A minibinder against a fungal inosine triphosphate pyrophosphatase

The surface covered by the starting binder was a largely hydrophobic stretch of helix and neighbouring strands on inosine triphosphate pyrophosphatase from Leotiomyceta. All structures and binding outcomes here came from computation, not measurement.

Target: MAPKTLNFITGNANKLTEVKAILGDVVDLQSQSLDLVEVQGTIDDISGDKCRRAAELVKGPVIVEDTCLCFNALKGLPGPYVKWFLYDIGLEGLNNLLAAYDDKSAQAICTFAYSEGPGKEIKIFQGTTDYQLEGHPDLVQQILPISKHHIRD

Starting binder, 66 residues: ESEEEEVKELFEEFFGKYPELFSGGNPKETFKEFFKYLGKKYGNLEVIVEALFLFFQFDFDDDDDD

Predicted complex (target, then binder):
């Protein structure tokens, strides 16, 4: 019996390798790097829309994942937009956003969005991990659990 | 459907039957055997995806012992 195909949409080759190792032969895990539009909205809006678009492109079962970094002092920002901050100001810049605030606490919100295919229901799996963000340029890597395997080199 | 509660219950049942896999010090191997168990028991991908998410929430490959 050939296992069912599951498409994991990621640009992170080490993350894909980790998932393949865990899943073994249980599913036929495929990966693509898709240039998906990310809408403005809540974390659920962004992840859901991204998953819907991915399902239409791959024509089959698909997972997308997003990790958001939310500073409590900034009432959840940068949130789903953290990648733009990383590109433009880096990990040190992210830490510096909190320089004027006593509250250095943060939350990482990890979201998987899954769909069986085009037009099918979007299922959201979401979890939150609390962190204290202080004086550590690589702390964002420690906050993003799904990407930790690749980045901790 | 209540797939999240079902997967958590299945993981606890599996762990209870095979505690030696978890006590072997490598949670990746424990989850790998769990995925094999789920694949044999269920044919739907949603259960597998929820189990994969559960695995990443526990972060077993990194700092379990911190």
């Amino acid at each position: 019996m050939a296992p069912k195909t599951l498409n994991f949409i990621t640009g992170n080759a080490n993350k894909l390798t980790e998932v393949k190792a865990i899943l073994g032969d249980v599913v036929d895990l495929q990966s693509q790097s898709l240039d998906l539009v990310e809408v403005q909205g809540t974390i659920d809006d962004i992840s859901g829309d991204k998953c819907r678009r991915a399902a239409e492109l791959v024509k089959g079962p698909v997972i997308v994942e997003d990790t958001c970094l939310c500073f409590n002092a900034l009432k959840g920002l940068p949130g789903p937009y953290v990648k733009w901050f990383l590109y433009d100001i880096g990990l040190e810049g992210l830490n510096n956003l909190l320089a004027a605030y006593d509250d250095k606490s943060a939350q990482a919100i990890c979201t998987f969005a899954y769909s069986e295919g085009p037009g099918k229901e979007i299922k959201i799996f979401q979890g939150t991990t609390d962190y204290q963000l202080e004086g550590h340029p690589d702390l964002v890597q420690q906050i993003l659990p799904i990407s930790k395997h690749h980045i901790r080199d | 459907e209540s797939e999240e509660e079902e997967v958590k219950e299945l993981f606890e049942e599996f762990f209870g039957k095979y505690p030696e896999l978890f006590s072997g010090g490598n949670p990746k191997e424990t989850f790998k055997e769990f995925f094999k168990y789920l694949g044999k028991k269920y044919g739907n991908l949603e259960v597998i995806v929820e189990a994969l998410f559960l695995f990443f929430q526990f972060d077993f490959d990194d700092d379990d012992d911190d």

Binder helix 3 lay against target Ile22 and Leu23, while helix 4 reached target Val19, Phe112, Tyr114 and Phe125. Each trial made several swaps in the baseline, the best design so far, so none isolated a single swap. Residues belong to the binder unless marked as the target's.

Trial 1. The swaps were p.Phe35Ile, p.Leu45Phe and p.Phe56Val. Phe35 had touched target Ile22 and Leu23; Leu45, target Lys4, Val27, Pro61 and Tyr114; and Phe56, target Val19 and Phe112. Predicted affinity decreased, and the binder could not be placed reliably. Crowding at 45 or a gap at 56 may have contributed.

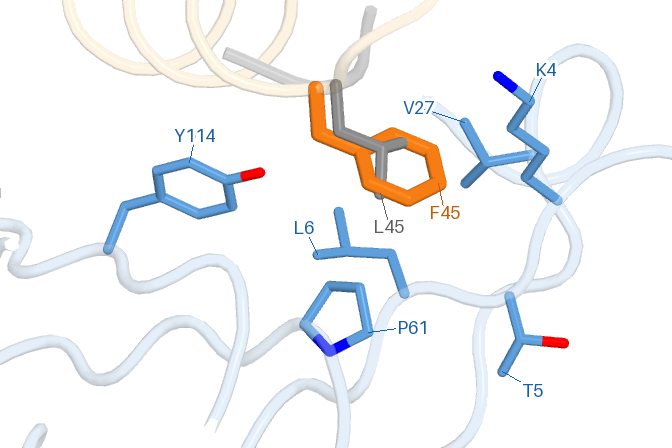
The p.Leu45Phe swap near target Lys4, Val27, Pro61 and Tyr114, with the old side chain gray, the new orange and target residues blue. These views use one predicted model apiece and draw its polar contacts as dashes; the text goes by what most predictions agree on, which may be fewer bonds.

Trial 2. Here p.Phe35Trp and p.Leu45Gln altered two of the same hydrophobic contacts. Predicted affinity was far lower, with no dependable pose. A polar amide probably suited the surface around target Val27 and Pro61 poorly, and tryptophan may have been too bulky.

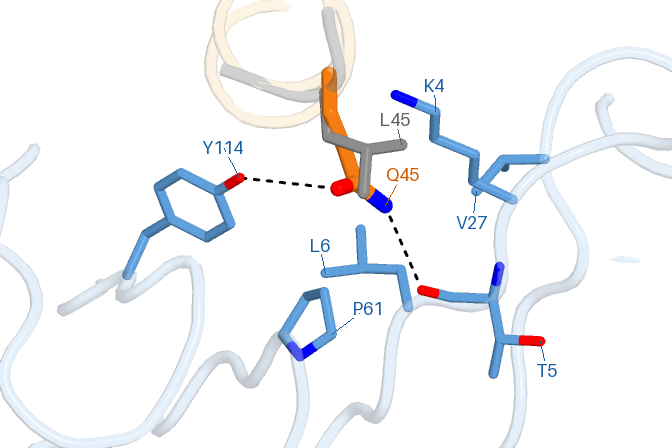
The p.Leu45Gln swap near target Lys4, Val27, Pro61 and Tyr114.

Trial 3. This trial combined p.Glu1Asp, p.Phe53His, p.Phe55Thr and p.Asp62Glu. Phe53 had covered target Cys110, Phe112, Phe125 and Gln126, and Phe55 had met target Ile22. Glu1 only grazed target Lys123, and Asp62 had no lasting partner. Predicted affinity decreased and the pose became uncertain, plausibly because smaller, polar groups replaced two oily rings.

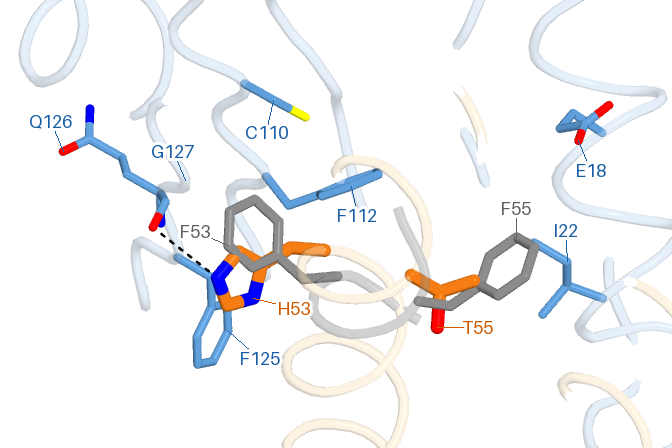
The p.Phe53His and p.Phe55Thr swaps near target Ile22, Phe112 and Phe125.

Trial 4. Alongside p.Leu45Ala and p.Phe56Met, at the helix 4 contacts described above, came p.Phe31Ile and p.Lys36Val, where the old residues brushed target Ile22 and Val26, respectively. Predicted affinity decreased sharply, and no trustworthy complex emerged. Alanine has little reach, and flexible methionine may have been a poor substitute for a flat ring.

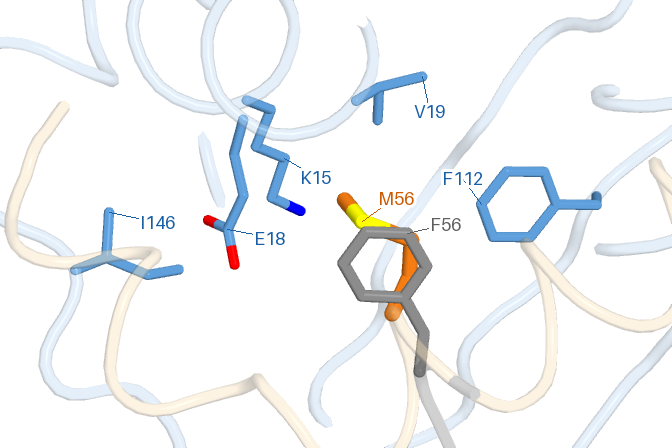
The p.Phe56Met swap near target Val19 and Phe112.

Trial 5. The swaps were p.Asn44Leu, p.Glu50Tyr, p.Phe53Ala and p.Phe55Met. Asn44 had skimmed target Lys4, Glu50 and Phe53 had shared target Phe125, and Phe55 had rested on target Ile22. Predicted affinity was much lower, with the placement unresolved. Removing the ring at 53 likely uncovered the target's hydrophobic strands.

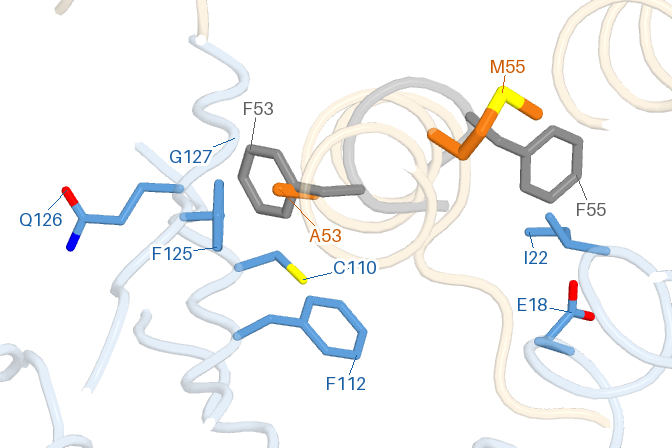
The p.Phe53Ala and p.Phe55Met swaps near target Ile22, Phe112 and Phe125.

Trial 6. This trial made p.Lys36Ile, p.Gly43Trp and p.Phe53Val. Lys36 had grazed target Val26, the Gly43 backbone had hydrogen-bonded to target Lys4, and Phe53 had spanned the strands. Predicted affinity decreased, again without a credible pose. Valine may have been too small, or the loop may have needed glycine's flexibility.

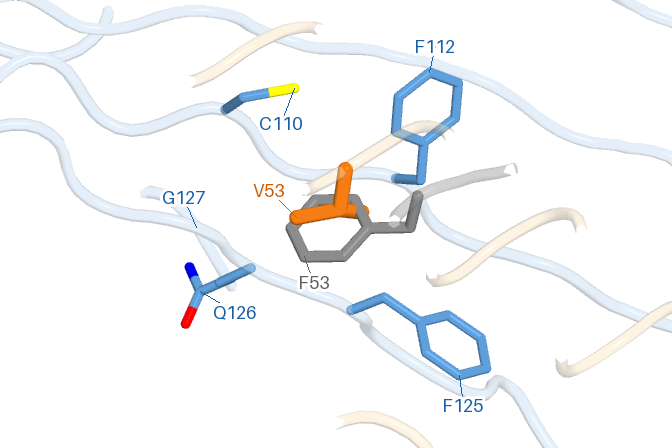
The p.Phe53Val swap near target Cys110, Phe112 and Phe125.

Trial 7. The swaps were p.Gly39Asn, p.Glu50Ile, p.Phe60Leu and p.Asp66Gln. Gly39 had brushed target Val26 and Glu50 had lain on target Phe125; the others had no stable contacts. Predicted affinity increased, and all four entered the baseline. Asn39 packed against target Val26, and Ile50 met target Phe125, probably a better partner for that ring than a charged group. Leu60 and Gln66 remained unengaged, while Phe56 gained target Cys110.

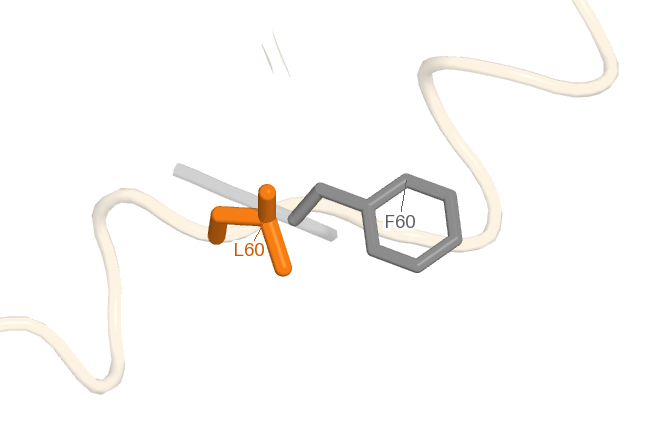
The p.Phe60Leu swap, with no target residue close enough to draw.

Trial 8. This trial joined p.Pro27Arg, p.Lys28Ile and p.Asp63Leu. Of the old residues, only Lys28 had a steady partner, target Ile22. Predicted affinity was higher, and these swaps were kept too. Arg27 formed a salt bridge with target Glu18, despite the like charge of target Lys15 nearby. Ile28 spread over target Glu18, Ala21 and Ile22, and Leu63 reached target Tyr131, Gln142 and Ile143. Gln57 also hydrogen-bonded to target Thr129. The wider footprint probably helped.

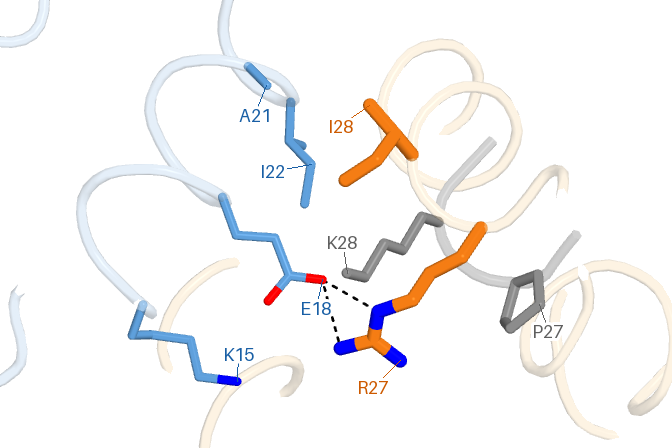
The p.Lys28Ile and p.Pro27Arg swaps near target Lys15, Glu18, Ala21 and Ile22.

Trial 9. The swap p.Phe35Ala removed a ring from target Ile22 and Leu23, and p.Asp61Glu lengthened an acid hydrogen-bonded to target Thr129. Predicted affinity was essentially unchanged, and the baseline stood. Both new residues made only glancing contact, and Arg27 lost its salt bridge. A new bridge from Lys32 to target Asp25 may have compensated.

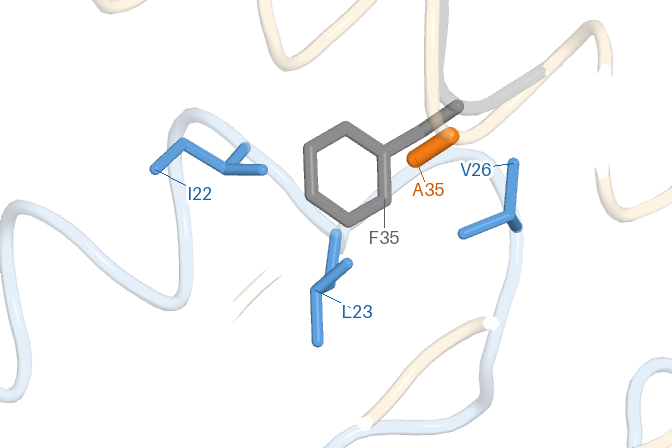
The p.Phe35Ala swap near target Ile22, Leu23 and Val26.

Trial 10. Here p.Phe35Trp was paired with p.Leu63Ile. Phe35 had sat on target Ile22 and Leu23, and Leu63 on target Tyr131, Gln142 and Ile143. Predicted affinity decreased steeply. Trp35 kept both partners, but Ile63 held none. Isoleucine branches nearer the backbone and favors helices less than leucine, which may have unsettled this end, though tryptophan's bulk could also have mattered.

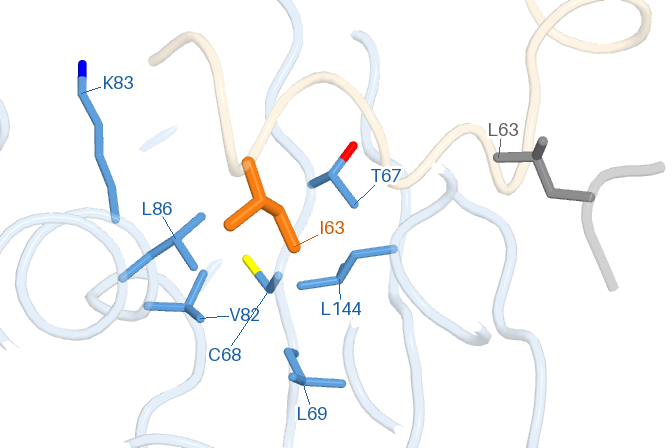
The p.Leu63Ile swap near target Val82, Lys83 and Leu86, with the old binder laid onto the new pose.

Trial 11. The swaps were p.Glu46Met, p.Leu52Lys, p.Leu63Ile and p.Asp64Glu. Glu46 had touched target Tyr114 and formed a salt bridge with target Lys123. Leu52 had nestled among target Val19, Leu23 and Phe112, while Leu63 and Asp64 shared target Tyr131. Predicted affinity was far lower, and no reliable pose remained. Burying lysine's charge at 52 was a likely cost, as was removing the bridge.

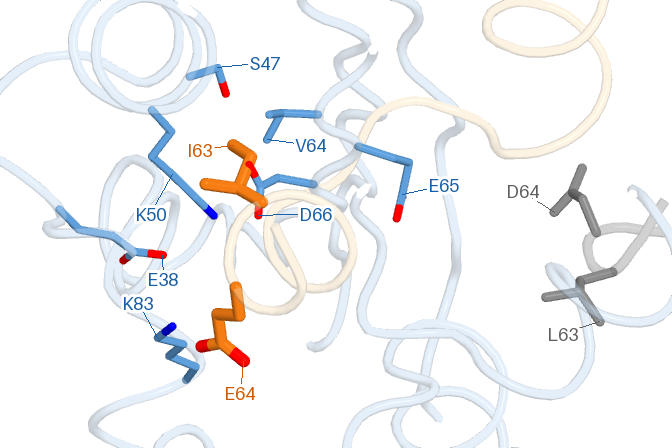
The p.Leu63Ile and p.Asp64Glu swaps near target Glu65, Asp66 and Lys83, with the variant laid onto the earlier design's pose.

Trial 12. This trial combined p.Glu4Gln, p.Phe31Trp, p.Phe35Tyr and p.Phe56Leu. Glu4 had touched target Phe125, and Phe31 and Phe35 had shared target Ile22. Phe56 had reached target Phe8, Lys15, Glu65, Cys110 and Phe112. Predicted affinity decreased greatly. The binder shifted and Gln4 disengaged, although the enlarged rings kept their partners. Leu56 retained only target Lys15 and Phe112, suggesting that it underfilled the site.

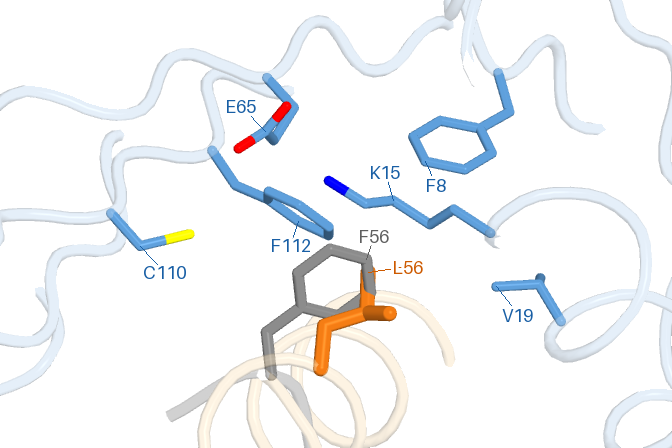
The p.Phe56Leu swap near target Phe8, Lys15, Cys110 and Phe112.

Trial 13. The swaps were p.Leu45Val, p.Glu46Ile, p.Asp59Trp and p.Asp61His. Leu45 had touched target Leu6 and Pro61. Glu46 and Asp59 had formed salt bridges with target Lys123 and Lys15, respectively, and Asp61 had hydrogen-bonded to target Thr129. Predicted affinity was lower. Val45 moved to target Lys4 and Tyr114, Ile46 lay on target Tyr114 and Phe125, Trp59 disengaged, and His61 merely touched target Thr129. The new packing apparently could not replace the polar pairings.

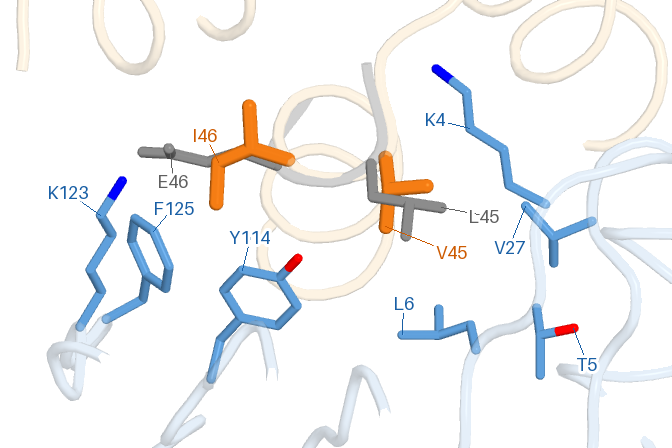
The p.Leu45Val and p.Glu46Ile swaps near target Lys4, Tyr114, Lys123 and Phe125.

Trial 14. Here p.Ile28Val and p.Phe31Trp altered contacts with target Ile22, p.Glu46Ile replaced the acid facing target Lys123, and p.Phe56Leu replaced the ring beside target Phe8 and Phe112. Predicted affinity was much lower. Trp31 kept its partner, but Val28 only skimmed the target helix, Ile46 packed without a salt bridge, and Leu56 held just target Phe112. These losses probably added up.

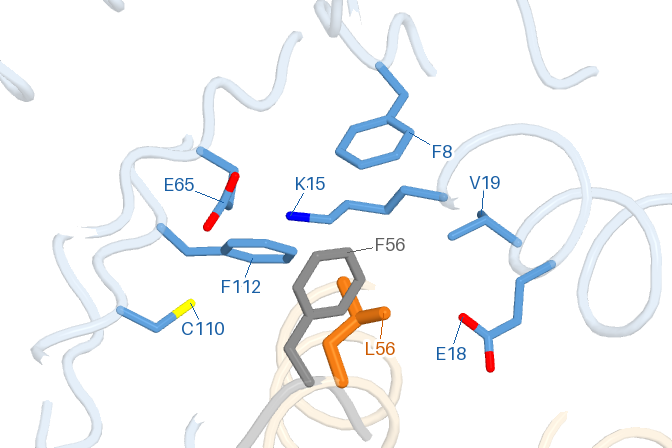
The p.Phe56Leu swap near target Phe8, Val19, Cys110 and Phe112.

Trial 15. The swaps were p.Gly43Gln and p.Leu60His. Gly43 had grazed target Lys4; in this baseline, Leu60 had touched target Cys110 and hydrogen-bonded through its backbone to target Tyr131. Predicted affinity decreased. Gln43 found no partner, His60 made only faint contacts, and Asp64 left target Tyr131. The polar ring may have seated this part of helix 4 less snugly.

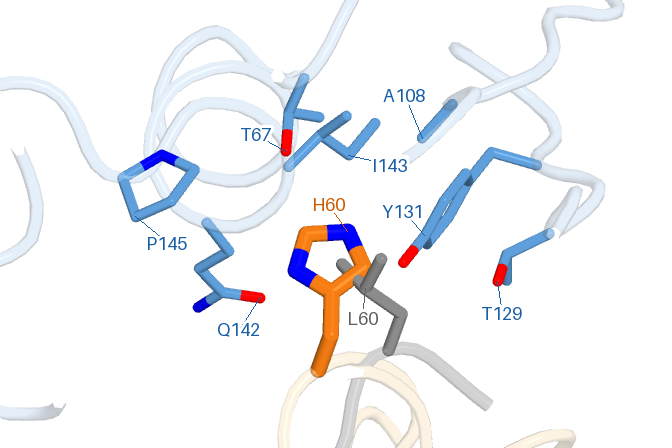
The p.Leu60His swap near target Thr67, Thr129, Tyr131 and Ile143.

Trial 16. The swap p.Glu46Trp replaced the acid paired with target Lys123, and p.Leu52Trp enlarged the residue among target Val19, Leu23 and Phe112. Predicted affinity was far lower. Trp52 additionally reached target Phe8, Leu29 and Ile63, but the binder moved, and the salt bridges at 27 and 46 disappeared. The extra bulk may have pushed helix 4 out of place.

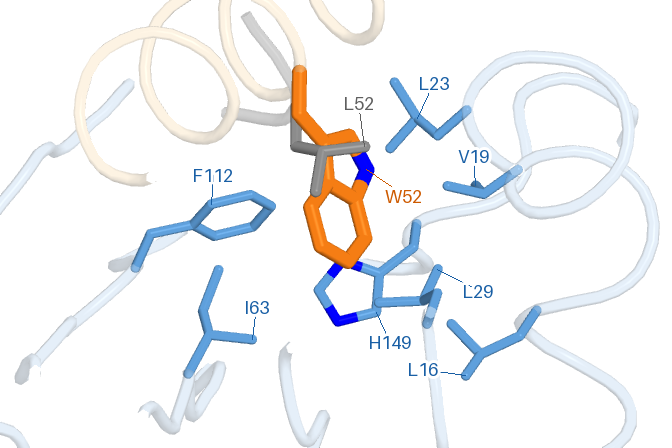
The p.Leu52Trp swap near target Val19, Leu23, Leu29 and Phe112.

Trial 17. The swaps were p.Ile48Leu and p.Asp64Ala, at residues that had rested on target Val26 and Tyr131, respectively. Predicted affinity increased, making this the new baseline. Leu48 only brushed target Val26 and Val27, and Ala64 kept target Tyr131. Elsewhere, Lys32 formed a salt bridge with target Asp25 and Leu52 reached target Phe8. Contacts at the swapped positions explained little; both new residues favor helices and may have steadied helix 4.

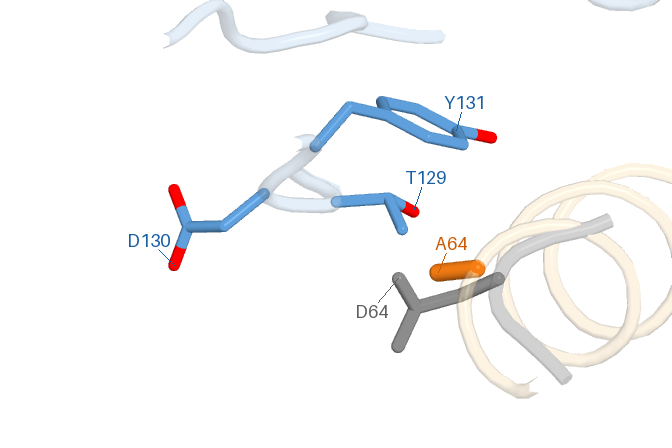
The p.Asp64Ala swap near target Thr129, Asp130 and Tyr131.

Trial 18. This trial made p.Glu12Lys, p.Leu52Ile and p.Asp61Glu. Glu12 had no regular partner, Leu52 had touched target Phe8, Val19, Leu23 and Phe112, and Asp61 had hydrogen-bonded to target Thr129. Predicted affinity stayed about level, so the baseline was retained. Lys12 remained free, Glu61 lost the hydrogen bond, and Ile52 kept all but target Leu23. The bridges to target Asp25 vanished, perhaps offset by added packing from Leu45, Val49 and Phe55.

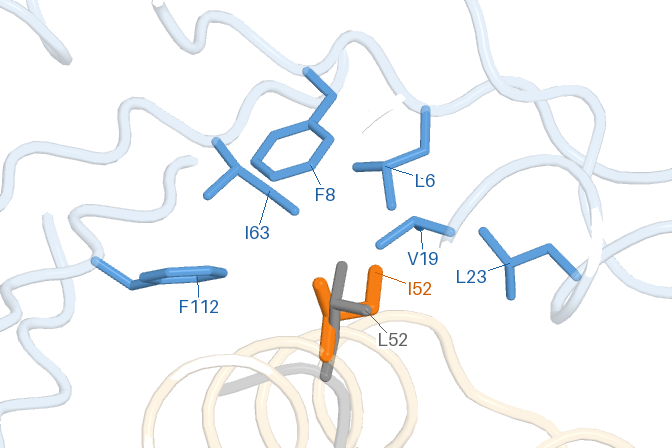
The p.Leu52Ile swap near target Phe8, Val19, Leu23 and Phe112.

The best design came from trial 17 and carried the swaps of trials 7, 8 and 17. Its predicted affinity was far higher than that of the start, and its interface was modelled with confidence.

Final binder: ESEEEEVKELFEEFFGKYPELFSGGNRIETFKEFFKYLNKKYGNLEVLVIALFLFFQFDLDDLADQ

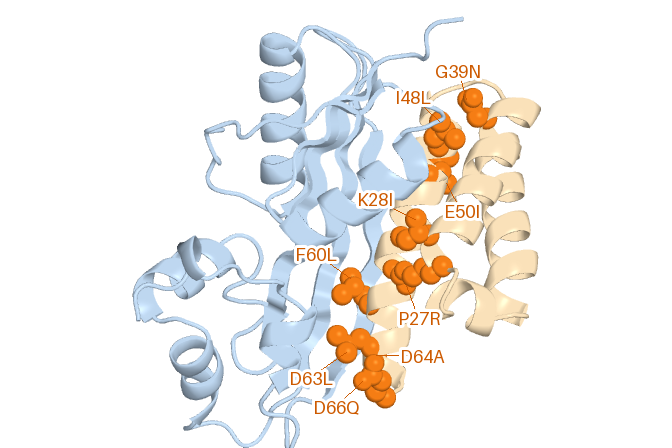
The final complex, with the target pale blue, the binder pale orange and side chains that differ from the start as orange spheres.

The predictions favored a hydrophobic core on helix 4: phenylalanine at 53 and 56 against target Phe112 and its neighbours, leucine or isoleucine at 52, and leucine at 45. They favored extending it with Ile28 on the target helix, Ile50 on target Phe125 and Leu63 by target Tyr131, with helix-friendly Leu48 and Ala64. At the rim, they favored Glu46 and Asp59 opposite target Lys123 and Lys15, and basic residues facing target Glu18 and Asp25. Position 35 tolerated alanine, and 61 tolerated either acid.

With the caution that every swap was tested in combination, the predictions argued against replacing the rings at 53 and 56, putting charge or great bulk at 52, or enlarging the rings at 31 and 35. They also disfavored removing the acid at 46, replacing Gly43, and using histidine at 60 or isoleucine at 63.